# Fitting a minibinder to the toxin CcdB

A binder for this site on the toxin CcdB, from Burkholderiales, has a mixed surface to cover. Greasy side chains sit among charged and polar ones, spread over loops, strands and a helical stretch. Burying the greasy parts pays, but any polar group covered along the way loses its water and needs a new partner.

Target sequence: MAQFDVYTNPMADQRARIPYWLDLQSDHIAQLGSRVIIPLRTLSSMGPRIDGLQPLVTVGQQELCADVPSVASFPARLLKTPHSSIATQRHDLIAALDYLLSGF

Starting binder, a helical miniprotein of 89 residues: MPETLSDEEFGARFRRYLEAGDYRAAAELLAQARTPEQVRAAVREIRAFHERRFGPDGDWYTFALAFILYAMQAGNRNVLRVARRELRQ

Predicted complex (target, then binder):
């Protein structure tokens, strides 16, 4: 597992609205037992989106909202084989974290 | 009974865990922080450690968030609010 890996949401009852979890855990931290997770939400399940704070990302051919304000810690055991990686989209995600932490 | 640490003792112990690479022990200590200064000291130690170990150009925010969110999940719900001033610097 690596930073910007995308996992199928392990909570099956949420998958229609939140198909994936994005792992933002720093690659410098091994063996903490938890991961820093951002839900990737369908646009149809969103109210108004906050530009910069809730960037759009693409997983496969699906456009999703990275709901950065909902960032939380989850046990690493919940994460199985990664579905994909969106490391190529990291700039908007890191900018959104910076925006969240600087004063939102 | 959890040991009550002064703000300085807390910061020094937190730094010692980081230097040893014992990130779980550091995160668990942050979860036990009792004062705002203990939280702020931990965040300063995280930033300084990250810069020394991984360089000044690293993504220290996601490194710091790992500890902060662990501590919040473990019951110290105010850690992010207190930490924000230090994160912005």
């Amino acid at each position: 597992m690596a930073q910007f890996d995308v996992y199928t949401n392990p909570m099956a009852d949420q998958r229609a609205r939140i198909p994936y979890w994005l792992d933002l855990q720093s690659d410098h931290i091994a063996q903490l037992g938890s991961r820093v997770i951002i839900p990737l939400r369908t646009l149809s399940s969103m109210g108004p989106r906050i530009d910069g704070l809730q960037p759009l990302v693409t997983v496969g051919q699906q456009e999703l909202c990275a709901d950065v304000p909902s960032v939380a810690s989850f046990p690493a055991r919940l994460l199985k084989t990664p579905h994909s990686s969106i490391a190529t989209q990291r700039h908007d995600l890191i900018a959104a974290l910076d925006y969240l932490l600087s004063g939102f | 009974m959890p040991e009550t640490l002064s703000d300085e003792e807390f910061g020094a112990r937190f730094r010692r865990y980081l230097e040893a690479g014992d990130y779980r022990a550091a995160a668990e200590l942050l979860a036990q922080a009792r004062t705002p200064e203990q939280v702020r000291a931990a965040v300063r130690e995280i930033r300084a450690f990250h810069e020394r170990r991984f360089g000044p150009d690293g993504d220290w925010y996601t490194f710091a968030l790992a500890f902060i969110l662990y501590a919040m999940q473990a019951g110290n719900r105010n850690v992010l609010r207190v930490a924000r001033r230090e994160l912005r610097q």

Every verdict on binding comes from a computed assessment of the interface, and the structures too are predicted, not measured. Each step applies several mutations to the incumbent, the best binder so far, so its outcome belongs to the whole set.

## Step 1

Problem: What does R24L/T62Y/F67Y, which adds two tyrosines to helix 4, do to the starting binder?

Solution: Predicted binding is far weaker. In the incumbent, Thr62 hydrogen-bonds to the target's Gln3, Phe67 rests on its Ile29, and Arg24 grazes the same loop as that isoleucine. The variant cannot be placed reliably, so its contacts are unknown, but tyrosine may be too bulky to replace a threonine here.

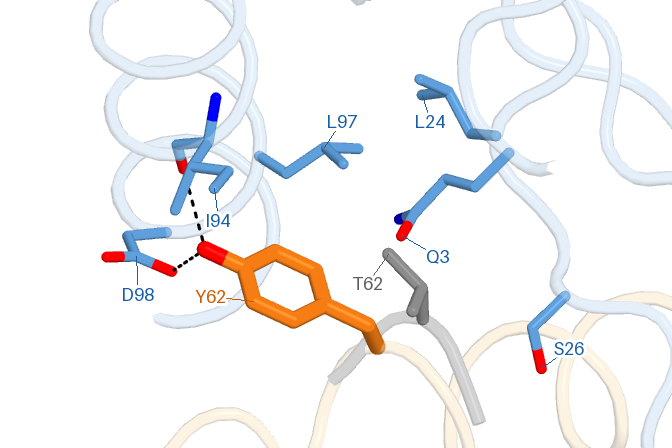
T62Y near the target's Gln3, Leu24 and Leu97, with the old side chain gray, the new one orange and target residues blue. Dashes in these pictures mark polar contacts in a single prediction; the text goes by what most predictions agree on, which may be fewer bonds.

## Step 2

Problem: How does the binder take R24L/L65A/F67I/L69N?

Solution: It is predicted to bind much worse. Its Leu69 normally lies against the target's Val36, Val71 and Ala72, while Leu65 brushes Val36, Leu97 and Leu101. No dependable complex emerges. Shrinking one leucine, making the other polar and removing the Phe67 ring plausibly strips away too much nonpolar cover.

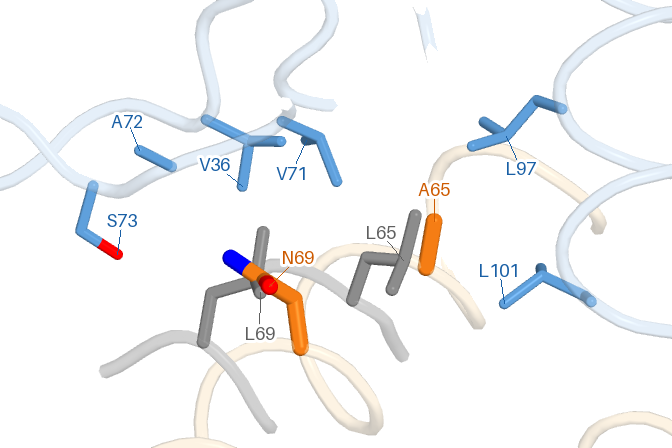
L69N and L65A beside the target's Val36, Val71, Ala72 and Leu97.

## Step 3

Problem: What follows from T62Q/F63W/Y70Q/Q73Y, all in helix 4?

Solution: Predicted affinity is far lower. The incumbent sets Phe63 against the target's Ser26, His28 and Ile29, and Tyr70 against its Leu32. Tryptophan needs more room and glutamine offers a leucine less cover, though with the docking uncertain neither explanation can be checked.

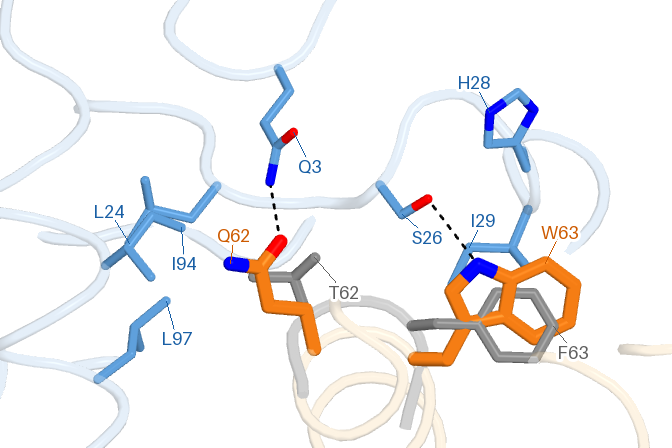
F63W and T62Q with the target's Gln3, Ser26, His28 and Ile29.

## Step 4

Problem: Where does R24Y/F54T/Y61F/R88V, spread over four helices, leave the binder?

Solution: Predicted binding drops steeply, and no clear binding mode remains. Before mutation, Phe54 leans on the target's His28, Tyr61 on its Leu101, and Arg88 hydrogen-bonds to the backbone of its Ser102. Valine's side chain cannot make that bond, and threonine cannot match a ring's reach.

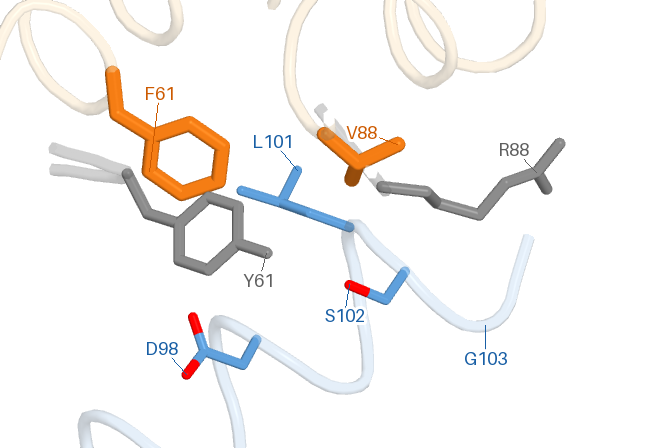
Y61F and R88V near the target's Asp98, Leu101 and Ser102.

## Step 5

Problem: Is T62I/F63M/L69V/R88E a good trade?

Solution: The variant is predicted to bind worse, though the fall is smaller than the earlier ones. Isoleucine cannot keep Thr62's hydrogen bond to the target's Gln3, and valine shortens the binder's reach toward Val36 and Val71. Glutamate, unlike Arg88, cannot donate to a backbone carbonyl. The modelled complex is too uncertain to separate these effects.

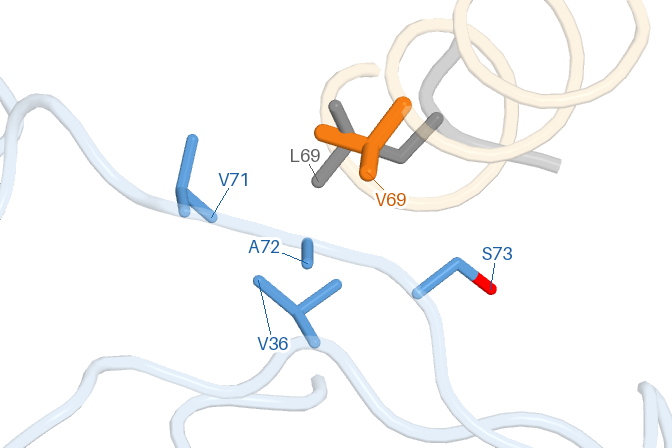
L69V facing the target's Val36, Val71, Ala72 and Ser73.

## Step 6

Problem: What comes of H50M/Y61M/F63Y/R84K?

Solution: Predicted binding is much weaker. The incumbent's Arg84 hydrogen-bonds to the backbone of the target's Leu100 and Phe104, a span lysine may struggle to bridge. The rings facing the target's Leu101 and His28 also change. Without a trustworthy model, the cause stays open.

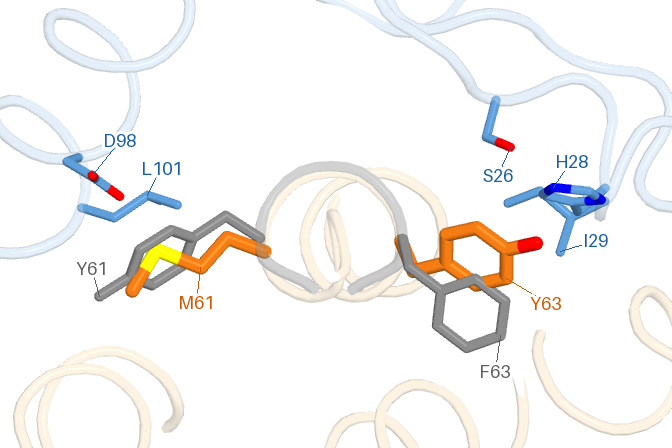
F63Y and Y61M with the target's Ser26, His28, Ile29 and Leu101.

## Step 7

Problem: How does L65M/A66L/Y70K/L80N fare?

Solution: Predicted affinity falls a long way, and the variant finds no convincing position. The binder's small Ala66 lightly touches the target's Gln25, Ile29, Leu32 and Val36, so a leucine might crowd them. Lysine also puts a charge where Tyr70 covers the target's Leu32.

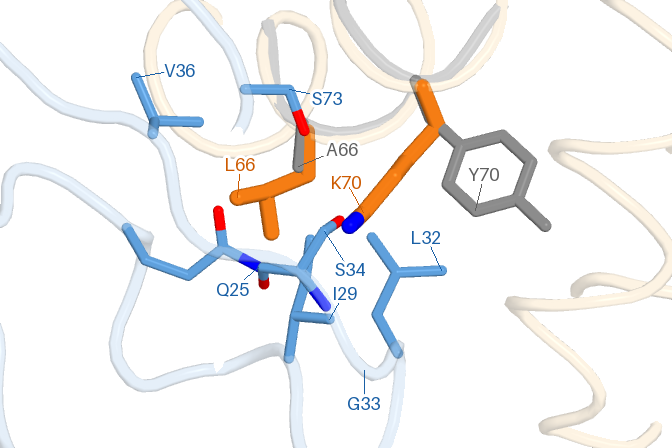
A66L and Y70K laid onto the incumbent's pose, near the target's Gln25, Ile29, Leu32 and Val36.

## Step 8

Problem: What is the effect of H50K/D59I/A66V/Q73H?

Solution: This binder is predicted to bind far worse, with no reliable docking. Isoleucine removes the group through which Asp59 hydrogen-bonds to the target's Gln3. Ala66 again grows, which fits the idea of a tight space without proving it. The binder's His50 and Gln73 have only glancing contacts to lose.

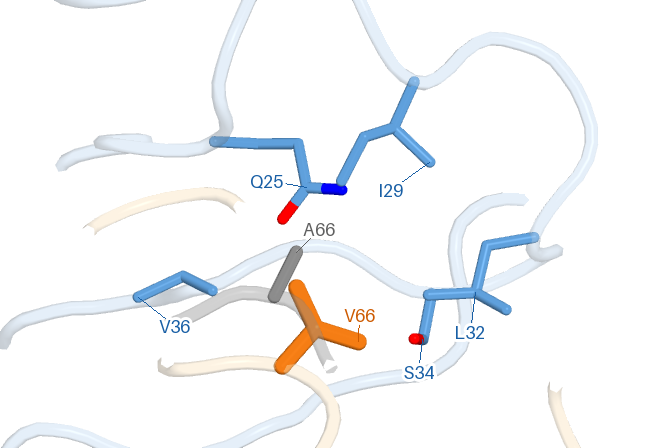
A66V among the target's Gln25, Ile29, Leu32 and Val36.

## Step 9

Problem: What happens with G58P/T62V/F63D, near the start of helix 4?

Solution: Predicted binding is stronger, and this becomes the incumbent. Where Phe63 only packed, Asp63 hydrogen-bonds to the target's Ser26 while still contacting Ile29. A small acceptor may suit this partly polar loop better than the bulky replacements tried earlier. Val62 gives up threonine's bond to Gln3 and lightly touches target residues including Leu24, Val36 and Leu97. Pro58 has no lasting contact, but might steady the start of the helix.

Elsewhere, the binder's Asp59 gains a salt bridge to the target's Arg90, and Tyr23 gains packing on Gln31 and Leu32.

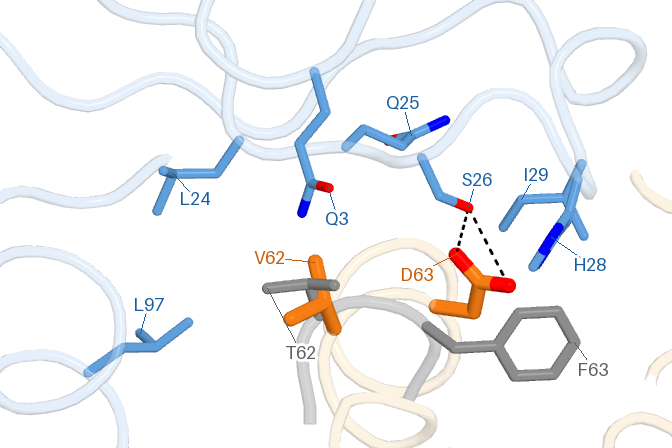
F63D and T62V with the target's Gln3, Leu24, Ser26, Ile29 and Leu97.

## Step 10

Problem: How does the new incumbent respond to D63N/L69Y/R84W?

Solution: Predicted affinity is much lower. Asparagine removes the charge from the binder's partner for Ser26, and tryptophan replaces Arg84, which bonds to the backbone of the target's Leu100. Tyrosine enlarges the side chain facing the target's Val36, Ala72 and Ser73. The complex is too poorly defined to blame any one of them.

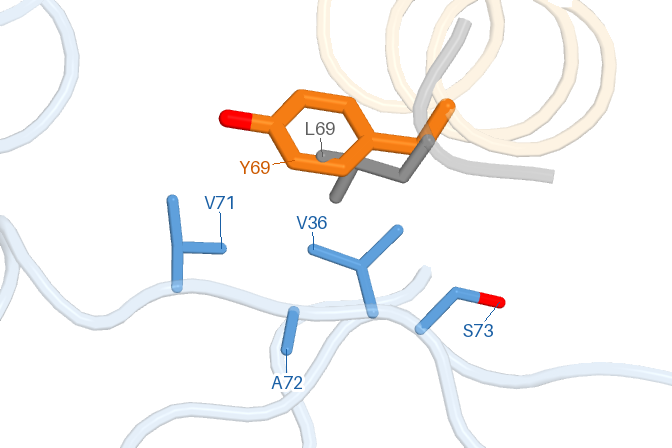
L69Y beside the target's Val36, Val71, Ala72 and Ser73.

## Step 11

Problem: What does Q32N/L69P/M72L/Q73E bring?

Solution: It brings far weaker predicted binding and no credible pose. Proline, lacking a backbone NH, may kink helix 4 just where Leu69 meets the target's strands. Gln73 donates a hydrogen bond to the backbone of the target's Ser73, which glutamate is ill equipped to do. The binder's Gln32 and Met72 have no regular target contacts.

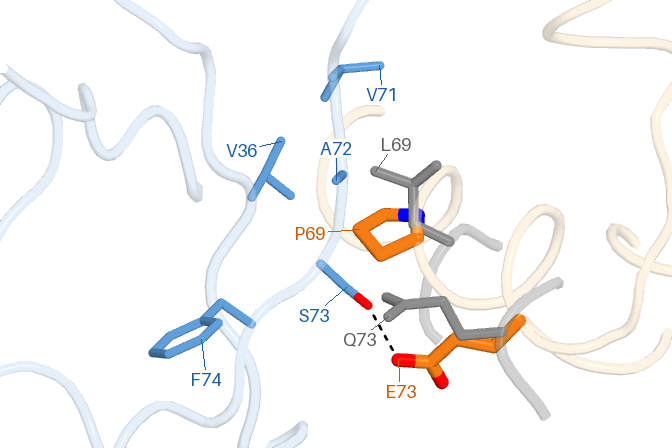
L69P and Q73E near the target's Val36, Ala72 and Ser73.

## Step 12

Problem: How does A27K/Y61E/L65V/L87F compare with the incumbent?

Solution: It is predicted to bind much worse. Tyr61 packs against the target's Leu97 and Leu101 and hydrogen-bonds to its Asp98, so glutamate would set acid against acid. The binder's Leu65 and Leu87, which cover those same leucines, change shape too. Repulsion is a reasonable guess, though no firm model confirms it.

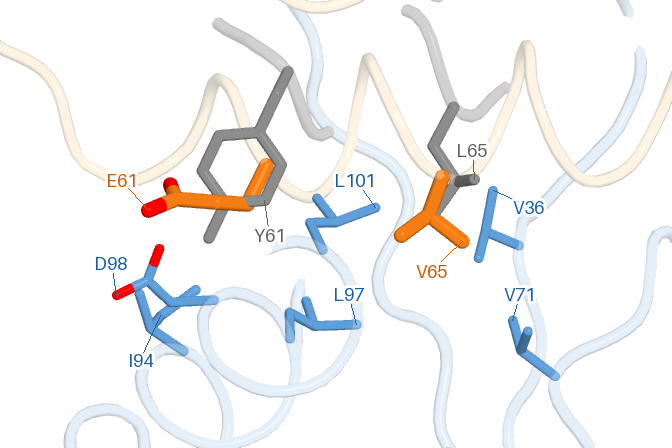
Y61E and L65V with the target's Leu97, Asp98 and Leu101.

## Step 13

Problem: What results from V62I/D63P/L65P/R84P?

Solution: Predicted binding weakens sharply, and the binder's placement becomes uncertain. The prolines remove Asp63's bond to the target's Ser26, Leu65's side chain against Leu97 and Arg84's bond to Leu100. All three fall within helices, so the fold itself may suffer.

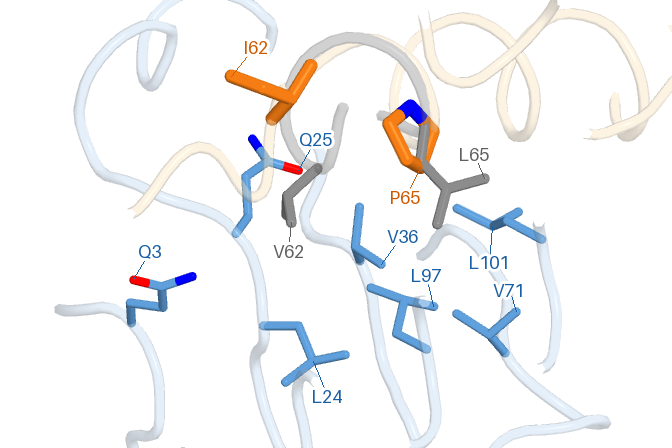
V62I and L65P laid onto the incumbent's pose, near the target's Leu24, Val36 and Leu97.

## Step 14

Problem: Where does Y23V/L65N/F67Q/R88H lead?

Solution: Predicted affinity ends up far lower. Tyr23 spreads over the target's Ile29, Gln31 and Leu32, more than valine is likely to reach. Polar amides also replace Leu65 and Phe67, which cover the target's Leu97 and Ile29. Lost hydrophobic burial is plausible, but no assured structure shows it.

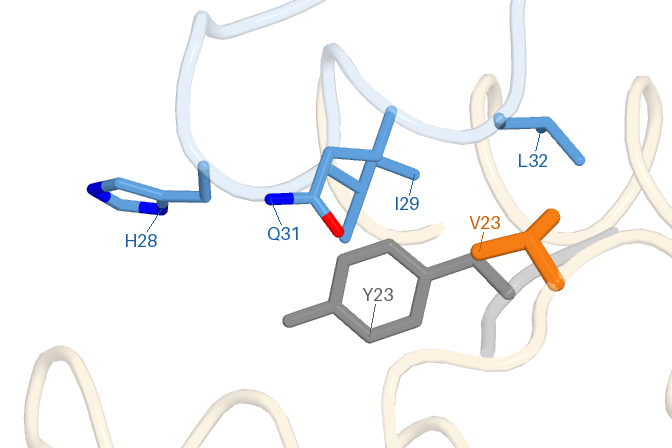
Y23V laid onto the incumbent's pose, beside the target's Ile29, Gln31 and Leu32.

## Step 15

Problem: What about Y23L/F54T/L65Y/R84A?

Solution: The binder is predicted to bind far worse and has no well-defined orientation. It gives up the rings lying against the target's Ile29 and His28, along with Arg84's bond to the Leu100 backbone. Meanwhile, a bulkier tyrosine must fit where Leu65 meets the target's Leu97.

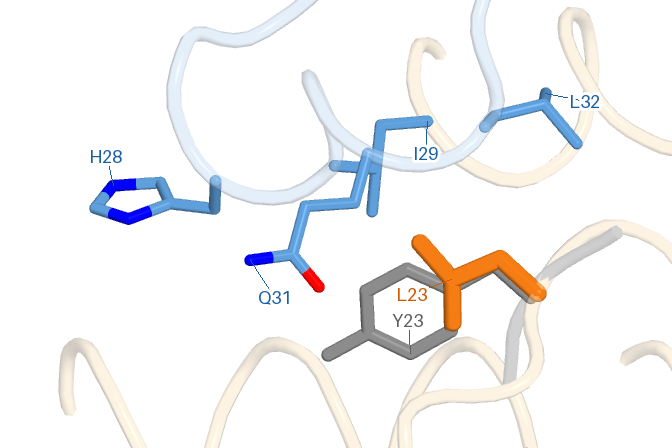
Y23L next to the target's His28, Ile29, Gln31 and Leu32.

## Step 16

Problem: What does D59E/Y61K/I68V/Q73N do along helix 4?

Solution: Predicted affinity is higher, and all four mutations carry forward. Lys61 turns tyrosine's hydrogen bond to the target's Asp98 into a salt bridge and still packs on Leu101. Together with the Y61E variant, this suggests the position favors positive charge. Glu59 keeps the salt bridge to the target's Arg90, and its longer chain now lies against Ile94.

Asn73 loses glutamine's bond and only skims the target's Ser73, while Val68, like isoleucine before it, makes no steady contact. The binder's Pro58, Val62 and Leu65 gain packing on the target's Ile94, Leu97 and Val71 respectively, and Leu69 slips off Val36.

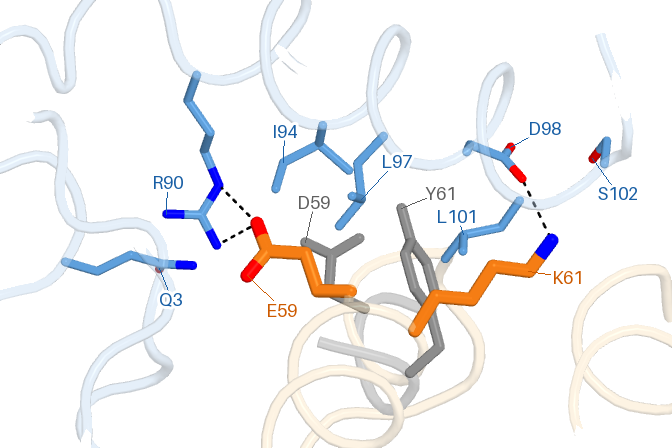
Y61K and D59E with the target's Arg90, Ile94, Asp98 and Leu101.

## Step 17

Problem: How does the incumbent take Y23Q/R24K/F49V/L69Y?

Solution: It is predicted to bind better, and the variant takes over. Tyr23 packed on the target's Ile29 and Leu32. Gln23 keeps the Ile29 contact and hydrogen-bonds to the backbone of His28, Ala30 and Gln31, which the valine and leucine side chains tried here could not do. The binder's own backbone at Gly21, Gln23 and Lys24 also bonds to the target's Gln31, which Arg24 merely grazed. Val49 loses phenylalanine's faint touch on His28.

Leu69 had been packing only on the target's Ala72, whereas Tyr69 covers Val36, Ala72 and Ser73 and bonds to the Val71 backbone. L69Y was also part of step 10, so that loss probably reflects its companion mutations or the earlier background. Elsewhere, the binder's Val62 gains the target's Gln25, Leu65 trades Val71 for Val36, and Arg84 loses its bond to Leu100.

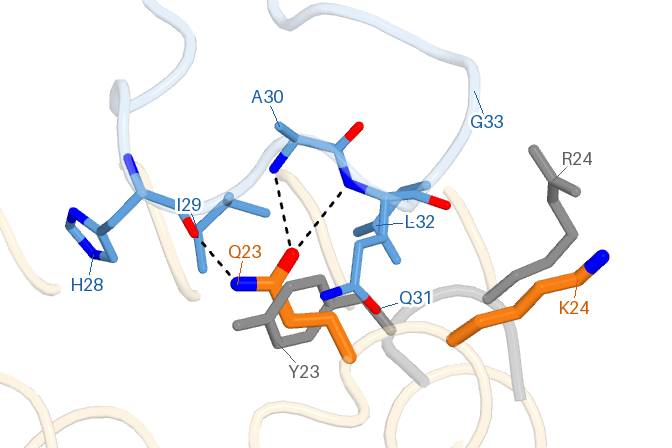
Y23Q and R24K along the target's His28, Ile29, Ala30 and Gln31.

## The resulting binder

The best design combines the mutations of steps 9, 16 and 17. Its predicted binding is far stronger than the starting binder's, and its interface is modelled with confidence.

Final sequence: MPETLSDEEFGARFRRYLEAGDQKAAAELLAQARTPEQVRAAVREIRAVHERRFGPDPEWKVDALAFVYYAMNAGNRNVLRVARRELRQ

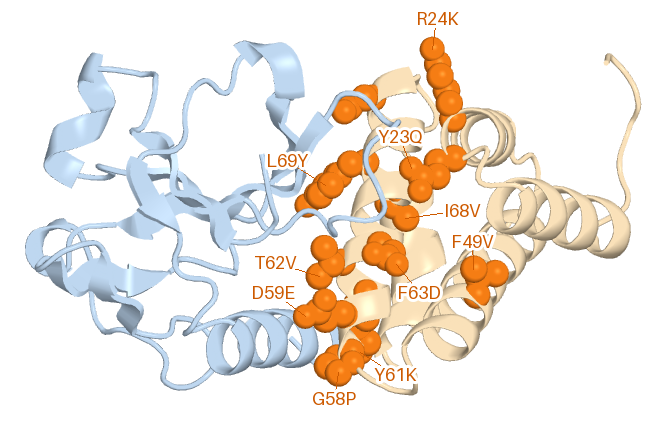
The final complex, with the target pale blue, the binder pale orange and side chains that differ from the start as orange spheres.

## What CcdB wants

The predictions favor a helix 4 with a largely nonpolar middle. Val62 and Leu65 together cover the target's Leu24, Val36, Leu97 and Leu101, while Phe67 and Tyr70 cover its Ile29 and Leu32. Tyr69 offers the target's strands both a ring and a hydroxyl. Outside that helix, the binder's Phe54, Leu87 and Arg88 rest on the target's His28, Leu101 and Ser102.

Around this core, the models favor matched polar partners. The target's helix takes an acid at binder position 59 for Arg90 and a base at 61 for Asp98, each long enough to pack as well. Its loop takes a small acceptor at binder position 63 for Ser26 and His28, and an amide at 23 for its backbone.

Variants predicted to bind worse include those with prolines inside the binder's helices, an acid facing the target's Asp98, larger residues at binder position 66, or small or polar replacements for Leu65. No mutation is tested alone, so these are patterns to avoid, not proven individual causes.